A protein surface that mixes helix, strand and loop poses a problem of chemical matching. A binder has to cover nonpolar patches, yet every charge or backbone group it buries loses contact with water and needs a new partner. Here the surface belongs to a general stress protein from Bacillaceae, and the binder is an antibody Fv.

Target sequence: MAVIKELTTENEWNDMYRKSNEKKVYIFKHSTQCPISAEANEVYEKYVSNYTEDDAEFCLVKVIESRPVSNLIANDLEVTHHSPQLIIVEDESPSWCDTHRNITIESIKTALNEI

Starting Fv: VH: QVQLQQSGPGLVKPSGTLSLTCAVSGASIFRMHSHSWVRQSPGRGLEWIGGIDIFHIIHYSPSLKSRVTMSVDQPKNQFSLHLTSVTAADTAVYYCARELQGLDYWGQGTLVTVSS VL: DIQLTQSPSSLSVSVGDRVTITCRASQAAYFDHAWYQQKPGKAPKLLLYAFDNLHSGVPSRFSGSGSGTDFTLTISSLQPEDFATYYCQHEDGLHFFGGGTKVEIK

Computed backbone of the complex, before any changes:
């Protein structure tokens, strides 16, 4: 059963950015003040709790509380910032992204090539 | 250094079509960026017209949707705006813009006047 | 659709004044907010994104606050280069702008 790691420092993001050369890295940008983000976070947690492989890292960044990390992710990946937002990073590049109410179990399965 | 350079005619006849192009340099328009057209007139302020989202899907303002199209020219790294059946109410300064963290890069603006 | 109402529509102020501009959304706004500065003949310039993050090169006298329906831009000590029109923006798949607040010299 996989666990979600909260990124609170730029070094933690830099480590995951480099790790994306070895594994898929999921980055969930969460707004703690937003009910839509809370709904998306529940979907993310459910997906991660059912994940049984050892080929991914699952991360969360709180976009209000950890703004420097959220900004660095957007700059490094060159992905337009949104919250809620889910990004899959492979080989230091974004391979998939979804935002707002579009974050569902089905959209995550699509990103994993379970179309 | 990302730059957005606009081109297109500044005068359009009533009932005609307004056509503008935005050329992007310093970054690919197919990276996960949003790109938009925004216009500004004295009576309406800033008004979003439409944009290409990070999934490369084009969205239009509901108020303009029946008259507007946008397109992408991948080889030229350009995106374009077409607004049909124009009237004097469409006279405005038109901007293209890129969004990474807010609309952080803007074209120079093109005044388009709709006049006979 | 979300409507953004800025207050006031214009201000007459002096250099050194504290300036407060408000933006009210017609619905609770839990998505990204931004503030823009525009001078005549120029494109808008991003000041703040994601509520209160300063864009690169923006002076620390600019700050943002708020949540839900109410958002505020503050200039702690107005400088001569700050006379401009200010716009709020809310983003929710579509983009919505406030009507603007013109900050003029008294």
């Amino acid at each position: 059963m996989a666990v979600i790691k909260e990124l609170t420092t730029e070094n933690e993001w830099n480590d995951m950015y480099r790790k994306s050369n070895e594994k898929k890295v999921y980055i969930f940008k969460h707004s703690t003040q937003c009910p839509i983000s809370a709904e998306a976070n529940e979907v993310y947690e459910k997906y991660v709790s059912n994940y049984t492989e050892d080929d991914a890292e699952f991360c969360l960044v709180k976009v209000i509380e950890s703004r420097p990390v959220s900004n660095l992710i957007a700059n490094d990946l060159e992905v337009t910032h949104h919250s809620p937002q889910l990004i899959i990073v492979e080989d230091e590049s974004p391979s998939w992204c979804d935002t707002h109410r579009n974050i569902t179990i089905e959209s995550i399965k699509t990103a994993l090539n379970e179309i | 250094q990302v730059q957005l350079q606009q081109s297109g005619p500044g005068l359009v006849k009533p009932s005609g079509t307004l056509s503008l192009t935005c050329a992007v340099s310093g970054a690919s328009i197919f990276r996960m960026h949003s790109h938009s057209w925004v216009r500004q007139s004295p009576g309406r302020g800033l008004e979003w017209i439409g944009g290409i989202d990070i999934f490369h899907i084009i969205h239009y303002s509901p108020s303009l949707k029946s008259r507007v199209t946008m397109s992408v020219d991948q080889p030229k790294n350009q995106f374009s705006l077409h607004l049909t059946s124009v009237t004097a109410a469409d006279t405005a300064v038109y901007y293209c813009a890129r969004e990474l963290q807010g609309l952080d890069y803007w074209g120079q603006g093109t005044l388009v006047t709709v006049s006979s | 659709d979300i409507q953004l109402t800025q207050s006031p529509s214009s201000l007459s102020v002096s250099v050194g004044d504290r300036v407060t501009i408000t933006c009210r959304a017609s619905q609770a706004a839990y998505f990204d907010h931004a503030w823009y500065q525009q001078k005549p003949g120029k494109a808008p310039k991003l000041l703040l994104y994601a509520f209160d993050n300063l864009h690169s090169g923006v002076p620390s006298r600019f700050s943002g606050s708020g949540s839900g329906t109410d958002f505020t831009l503050t200039i702690s000590s107005l400088q001569p280069e700050d006379f401009a029109t200010y716009y709020c923006q809310h983003e929710d798949g579509l983009h919505f702008f406030g009507g603007g607040t013109k900050v003029e010299i008294k």

All structures and outcomes here are computed, with each ranking derived from a predicted interface rather than a measurement. Antibody residues carry H: for the heavy chain or L: for the light, and target residues have no prefix. Numbering is sequential along each chain. Each variant is built on and compared with the incumbent, the best design so far. Initially that is the starting Fv, which has no reliably predicted position on the target.

The first variant, H:p.Met32Arg/H:p.Gln101Asn, ranks lower than the start. It puts a charge in CDR-H1 and shortens an amide in CDR-H3. With neither design docked convincingly, contacts cannot explain the drop.

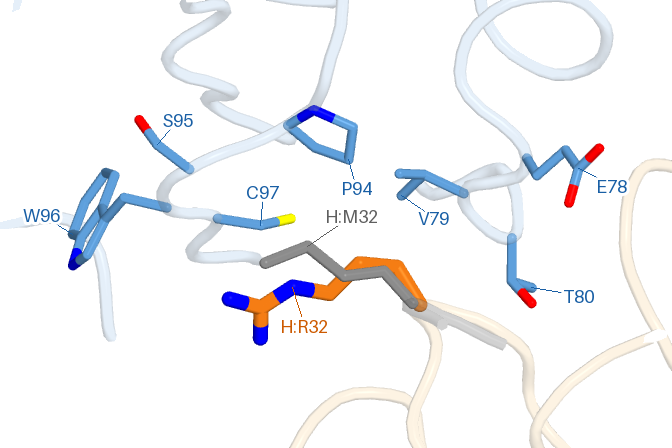
H:p.Met32Arg near target Val79, Trp96 and Cys97, with the old side chain gray, the new one orange and target residues blue. In every panel, a dashed line is a polar contact in that particular model; the description keeps to bonds found in a majority of the models.

H:p.Leu100Trp/L:p.Tyr30Ile also scores below the start. CDR-H3 gains a bulky ring while CDR-L1 loses one. The binding mode stays unresolved, and neither edit can be blamed alone.

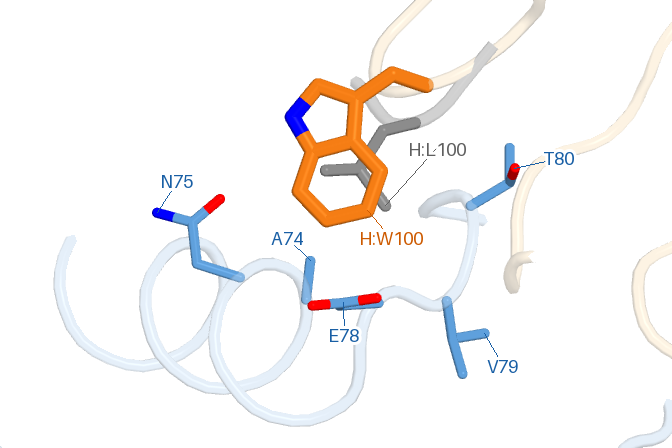
H:p.Leu100Trp near target Ala74, Asn75, Glu78, Val79 and Thr80.

With H:p.Ile54Leu, the ranking is essentially unchanged. Moving a branch in this CDR-H2 side chain preserves its size and hydrophobicity, and placement remains uncertain. The start is retained.

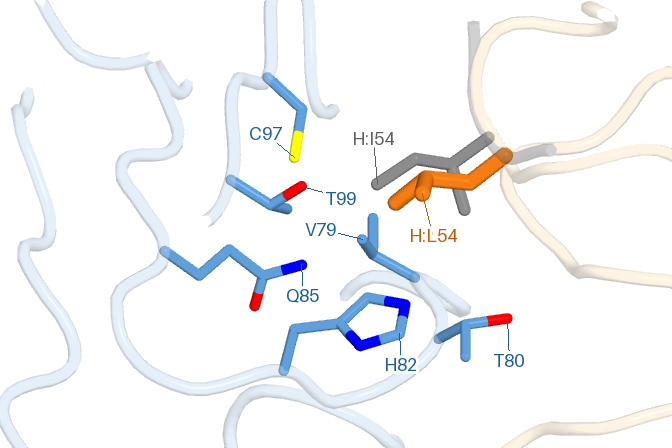
H:p.Ile54Leu near target Thr80, His82, Cys97 and Thr99.

Next comes L:p.Tyr30Leu, which ranks lower. Both aliphatic replacements here have now appeared in poorer designs, suggesting that the tyrosine ring or hydroxyl is useful, although there is no dependable complex to confirm it.

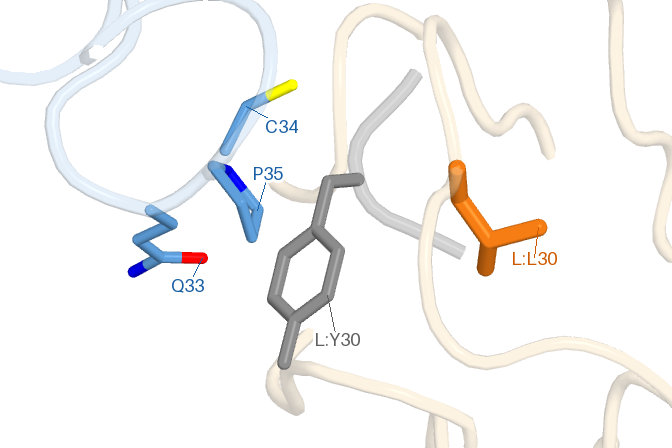
L:p.Tyr30Leu near target Gln33, Cys34 and Pro35.

H:p.His33Gln/H:p.Ile54Val scores above the start and becomes the incumbent. A well-defined complex now emerges. In CDR-H1, H:Gln33 hydrogen-bonds to the backbone of Glu78, while H:Val54 grazes Thr80, Cys97 and Thr99. The flexible amide may reach a partner that histidine cannot, or the smaller valine may allow a closer approach; the paired edit leaves this open.

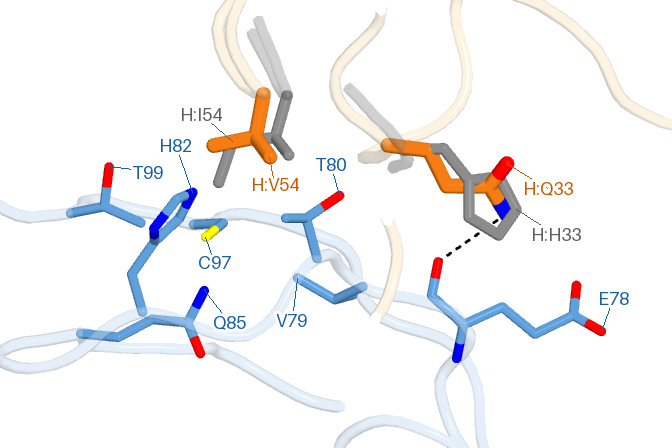
H:p.Ile54Val and H:p.His33Gln with target Glu78, Thr80, Cys97 and Thr99.

H:p.Gln101Leu ranks higher and is kept. The glutamine hydrogen-bonds to Asn75 and the Asn71 backbone, and rests against Asn71 and Ala74. Leucine gives up those bonds, keeps the packing and extends it to His81. A salt bridge from H:Arg31 to Glu78 is also lost. Nonpolar cover of this helix face therefore seems worth more than the polar contacts surrendered.

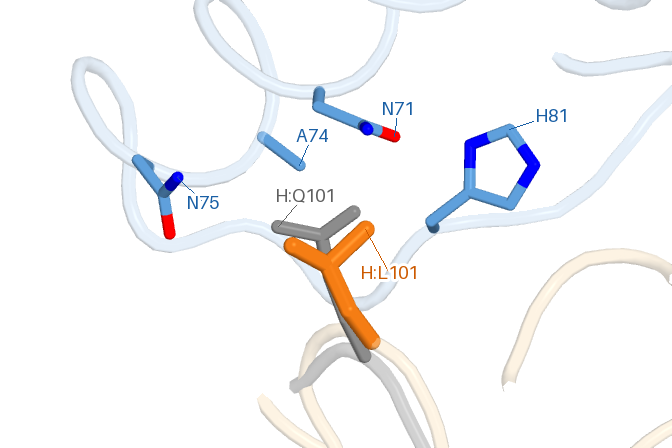
H:p.Gln101Leu with target Asn71, Ala74, Asn75 and His81.

The CDR-L3 edit L:p.Gly93Glu scores about level with the incumbent and is not adopted. Glutamate, like glycine, only brushes His100, and L:Glu91 loses its hydrogen bond to that residue. The added charge finds no evident partner.

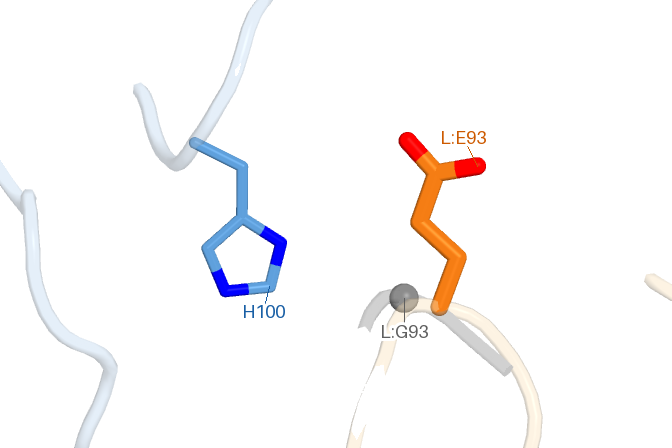
L:p.Gly93Glu beside target His100.

A lower rank follows L:p.Asp32Met. The CDR-L1 aspartate hydrogen-bonds to His81, whereas methionine makes only glancing contact. L:Phe51 gains packing against Arg67, but L:Tyr30 leaves Pro35, L:Phe31 leaves Ile36, and L:Tyr49 loses its hydrogen bond to Asn71. The short carboxylate may help seat the light chain, and it stays.

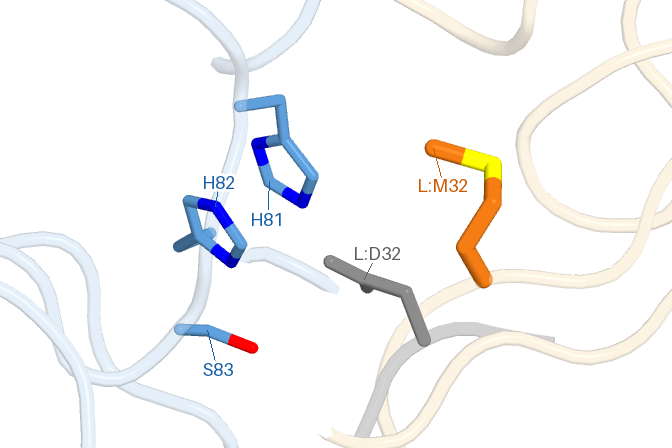
L:p.Asp32Met with target His81, His82 and Ser83.

H:p.Ser34Asn/H:p.Glu99Ser scores below the incumbent. Both positions keep their backbone hydrogen bonds to Thr80. H:Asn34 adds packing there and a hydrogen bond to His82, and the H:Arg31 bridge to Glu78 returns. However, H:Ser99 lacks glutamate's packing on Thr80, and H:Leu101 loses its contacts with Ala74 and His81. New polar bonds apparently fail to repay the looser CDR-H3 fit, so both edits are dropped.

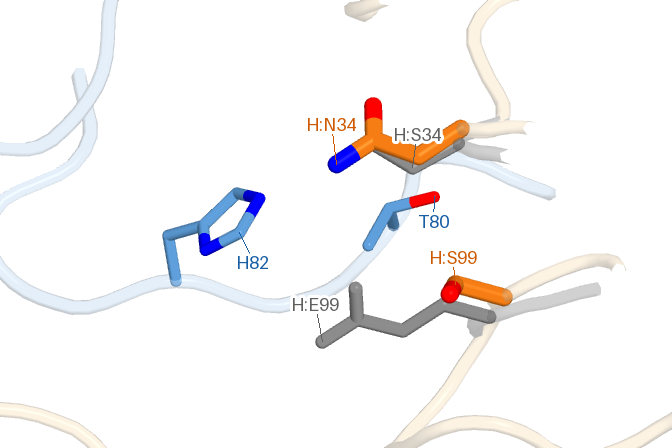
H:p.Ser34Asn and H:p.Glu99Ser with target Thr80 and His82.

For H:p.Phe55Arg the rank is higher, making it the incumbent. Arginine preserves phenylalanine's packing against the strand residues Cys97 and Asp98 and adds a salt bridge to Asp98. Its hydrocarbon stem can plausibly stand in for the ring while its tip pairs with the acid. Nearby, H:Val54 settles onto Thr80, although the bond from L:Glu91 to His100 is lost.

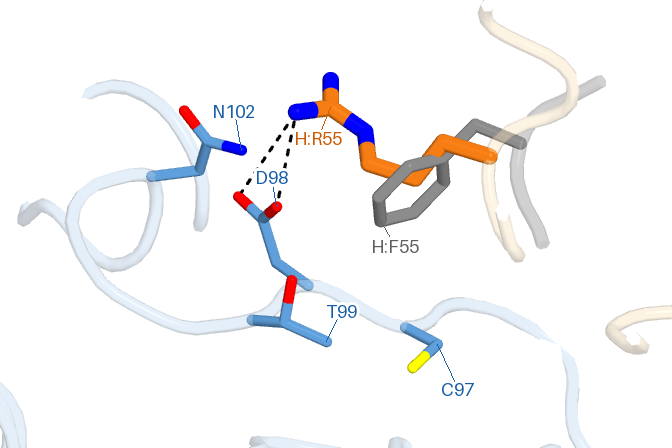
H:p.Phe55Arg with target Cys97, Asp98, Thr99 and Asn102.

H:p.Ile57Arg/L:p.Gly93Leu scores far above the incumbent, and both edits carry forward. In CDR-H2, H:Ile57 has no lasting target contact, but arginine forms another salt bridge to Asp98 and lies against Asn102. L:Leu93 packs against His100, which glycine and glutamate only skim. Each edit puts a largely idle position to work, though their shares of the gain are unknown.

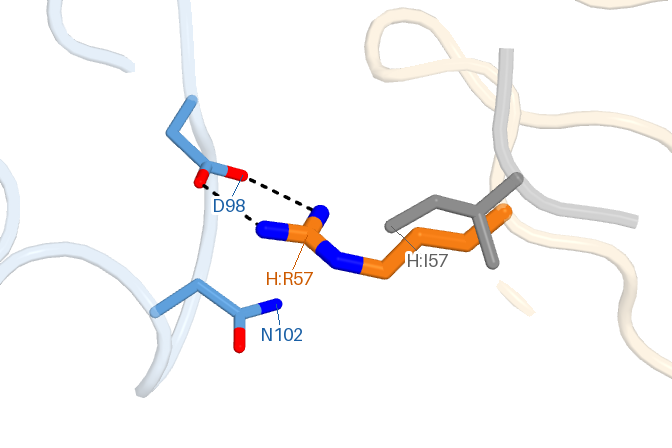
H:p.Ile57Arg with target Asp98 and Asn102.

The variant H:p.Met32Phe/L:p.Asn53Ser ranks higher and takes over. Like methionine, H:Phe32 contacts Val79 and the strand from Pro94 to Cys97, and shares a main-chain hydrogen bond with Thr80. In CDR-L2, L:Ser53 keeps asparagine's hydrogen bond to Asn71 but no longer leans on Arg67. That arginine gains a backbone hydrogen bond from L:Ala50 and a salt bridge with L:Asp52, while L:Tyr30 reaches Gln33. The rigid ring may fill its patch better, or serine may free Arg67 for new partners.

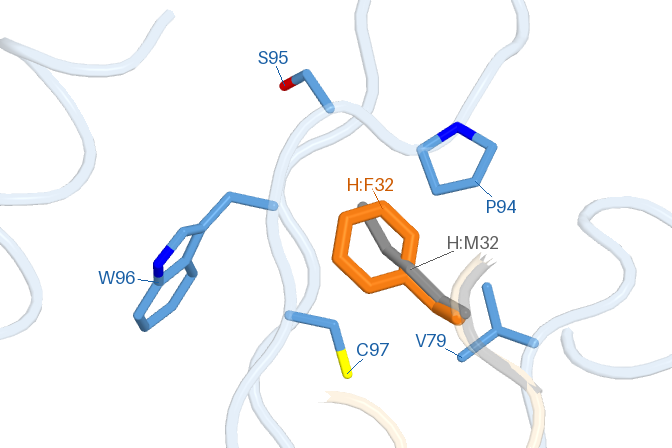
H:p.Met32Phe with target Val79, Pro94, Ser95, Trp96 and Cys97.

L:p.Asp52Tyr leaves the rank about where it is, and the incumbent stands. Tyrosine forfeits the salt bridge to Arg67 and finds no stable contact of its own. L:Asp32 now pairs with Arg67, which probably offsets the loss.

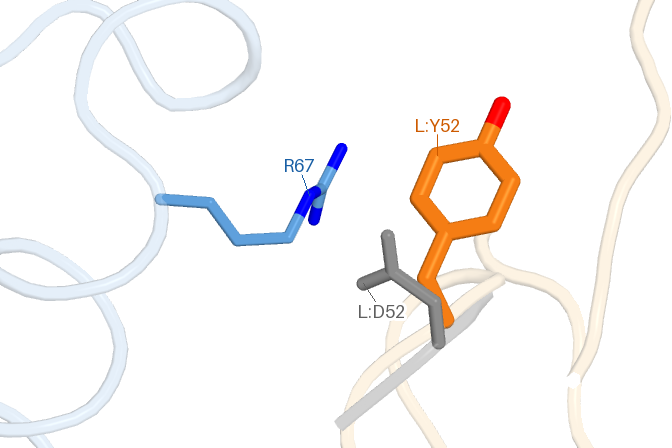
L:p.Asp52Tyr beside target Arg67.

H:p.Arg55Tyr/L:p.Asp32Tyr ranks far lower and is discarded. H:Tyr55 packs along Cys97, Asp98 and Thr99 but lacks the salt bridges that arginine by now makes to both Asp98 and Glu114. L:Tyr32 trades the His81 hydrogen bond for bonds to Ser70 and the Val63 backbone, and packs against Val63, Ile64, Arg67 and His81. L:Phe51 gains Ile64, but H:Phe32 loses Ser95, H:Arg57 loses Asn102, and L:Asp92 loses its bond to His100. Both edits could contribute, since the single-edit comparisons also favor arginine at H:55 and aspartate at L:32.

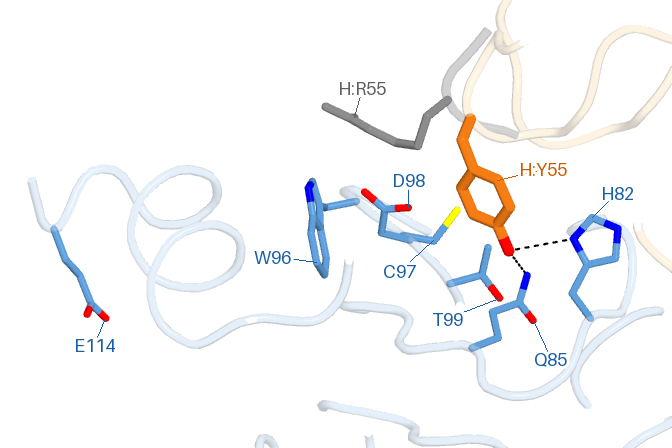
H:p.Arg55Tyr with target Cys97, Asp98, Thr99 and Glu114.

With L:p.Phe51Glu, the design scores on a par with the incumbent, which is retained. Packing against Arg67 gives way to a salt bridge, and L:Asp32 forms one too, but the L:Asp52 bridge and L:Ala50 backbone bond disappear. Arg67 seems to exchange partners with no net benefit.

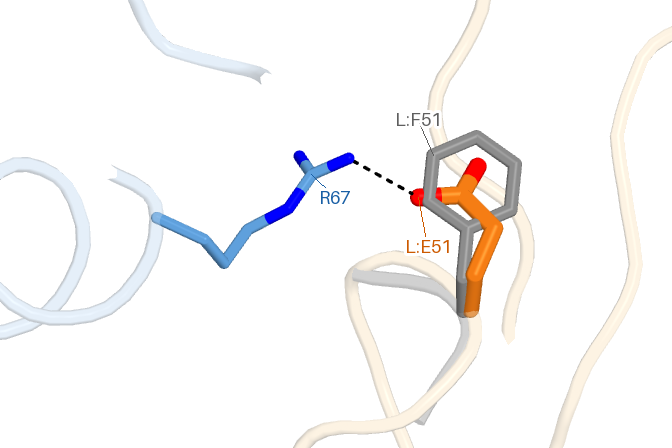
L:p.Phe51Glu beside target Arg67.

The best design overall is thus the incumbent established by H:p.Met32Phe/L:p.Asn53Ser. It also carries H:Gln33, H:Val54, H:Arg55, H:Arg57, H:Leu101 and L:Leu93. It ranks far higher than the start and has a confidently predicted interface, though actual binding is untested.

Final Fv: VH: QVQLQQSGPGLVKPSGTLSLTCAVSGASIFRFQSHSWVRQSPGRGLEWIGGIDVRHRIHYSPSLKSRVTMSVDQPKNQFSLHLTSVTAADTAVYYCARELLGLDYWGQGTLVTVSS VL: DIQLTQSPSSLSVSVGDRVTITCRASQAAYFDHAWYQQKPGKAPKLLLYAFDSLHSGVPSRFSGSGSGTDFTLTISSLQPEDFATYYCQHEDLLHFFGGGTKVEIK

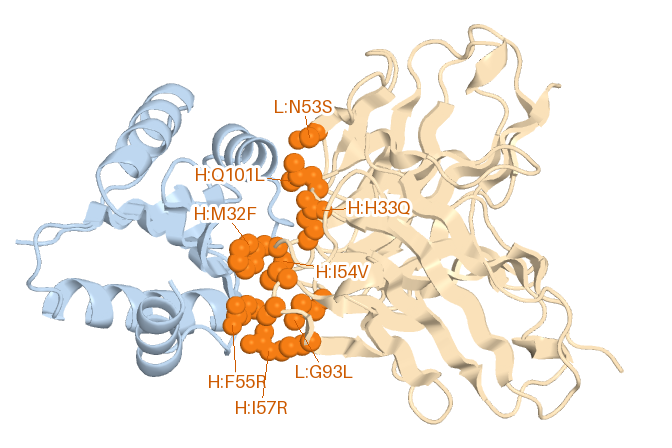
The final complex, with the target pale blue, the binder pale orange and side chains that differ from the start as orange spheres.

The predictions favor a binder that grips the backbone of the target loop from Glu78 to His81, through H:Phe32, H:Gln33, H:Ser34, H:Glu99 and H:Leu100. Around this core they favor hydrophobic side chains: a large one at H:32 against Val79 and Pro94 to Cys97, leucine at H:101 against Asn71, Ala74 and His81, and leucine at L:93 against His100. Valine at H:54 fits beside Thr80 and Cys97. Asp98 is best met by arginines at H:55 and H:57, the first also reaching Glu114. Evidence for H:32, H:33, H:54, H:57 and the leucine at L:93 comes from paired edits.

On the light chain, the models favor aspartate at L:32 for His81 and tyrosine at L:30 for Gln33 to Pro35, with L:Ser53 bonding to Asn71 and L:Asp92 to His82 and His100. Arg67 accepts an acid from several positions, and adding another brings no predicted gain. The changes to avoid are aromatic replacements for H:Arg55, bulky neutral residues at L:32, aliphatic ones at L:30, and extra hydrogen bonds gained at the expense of CDR-H3 packing.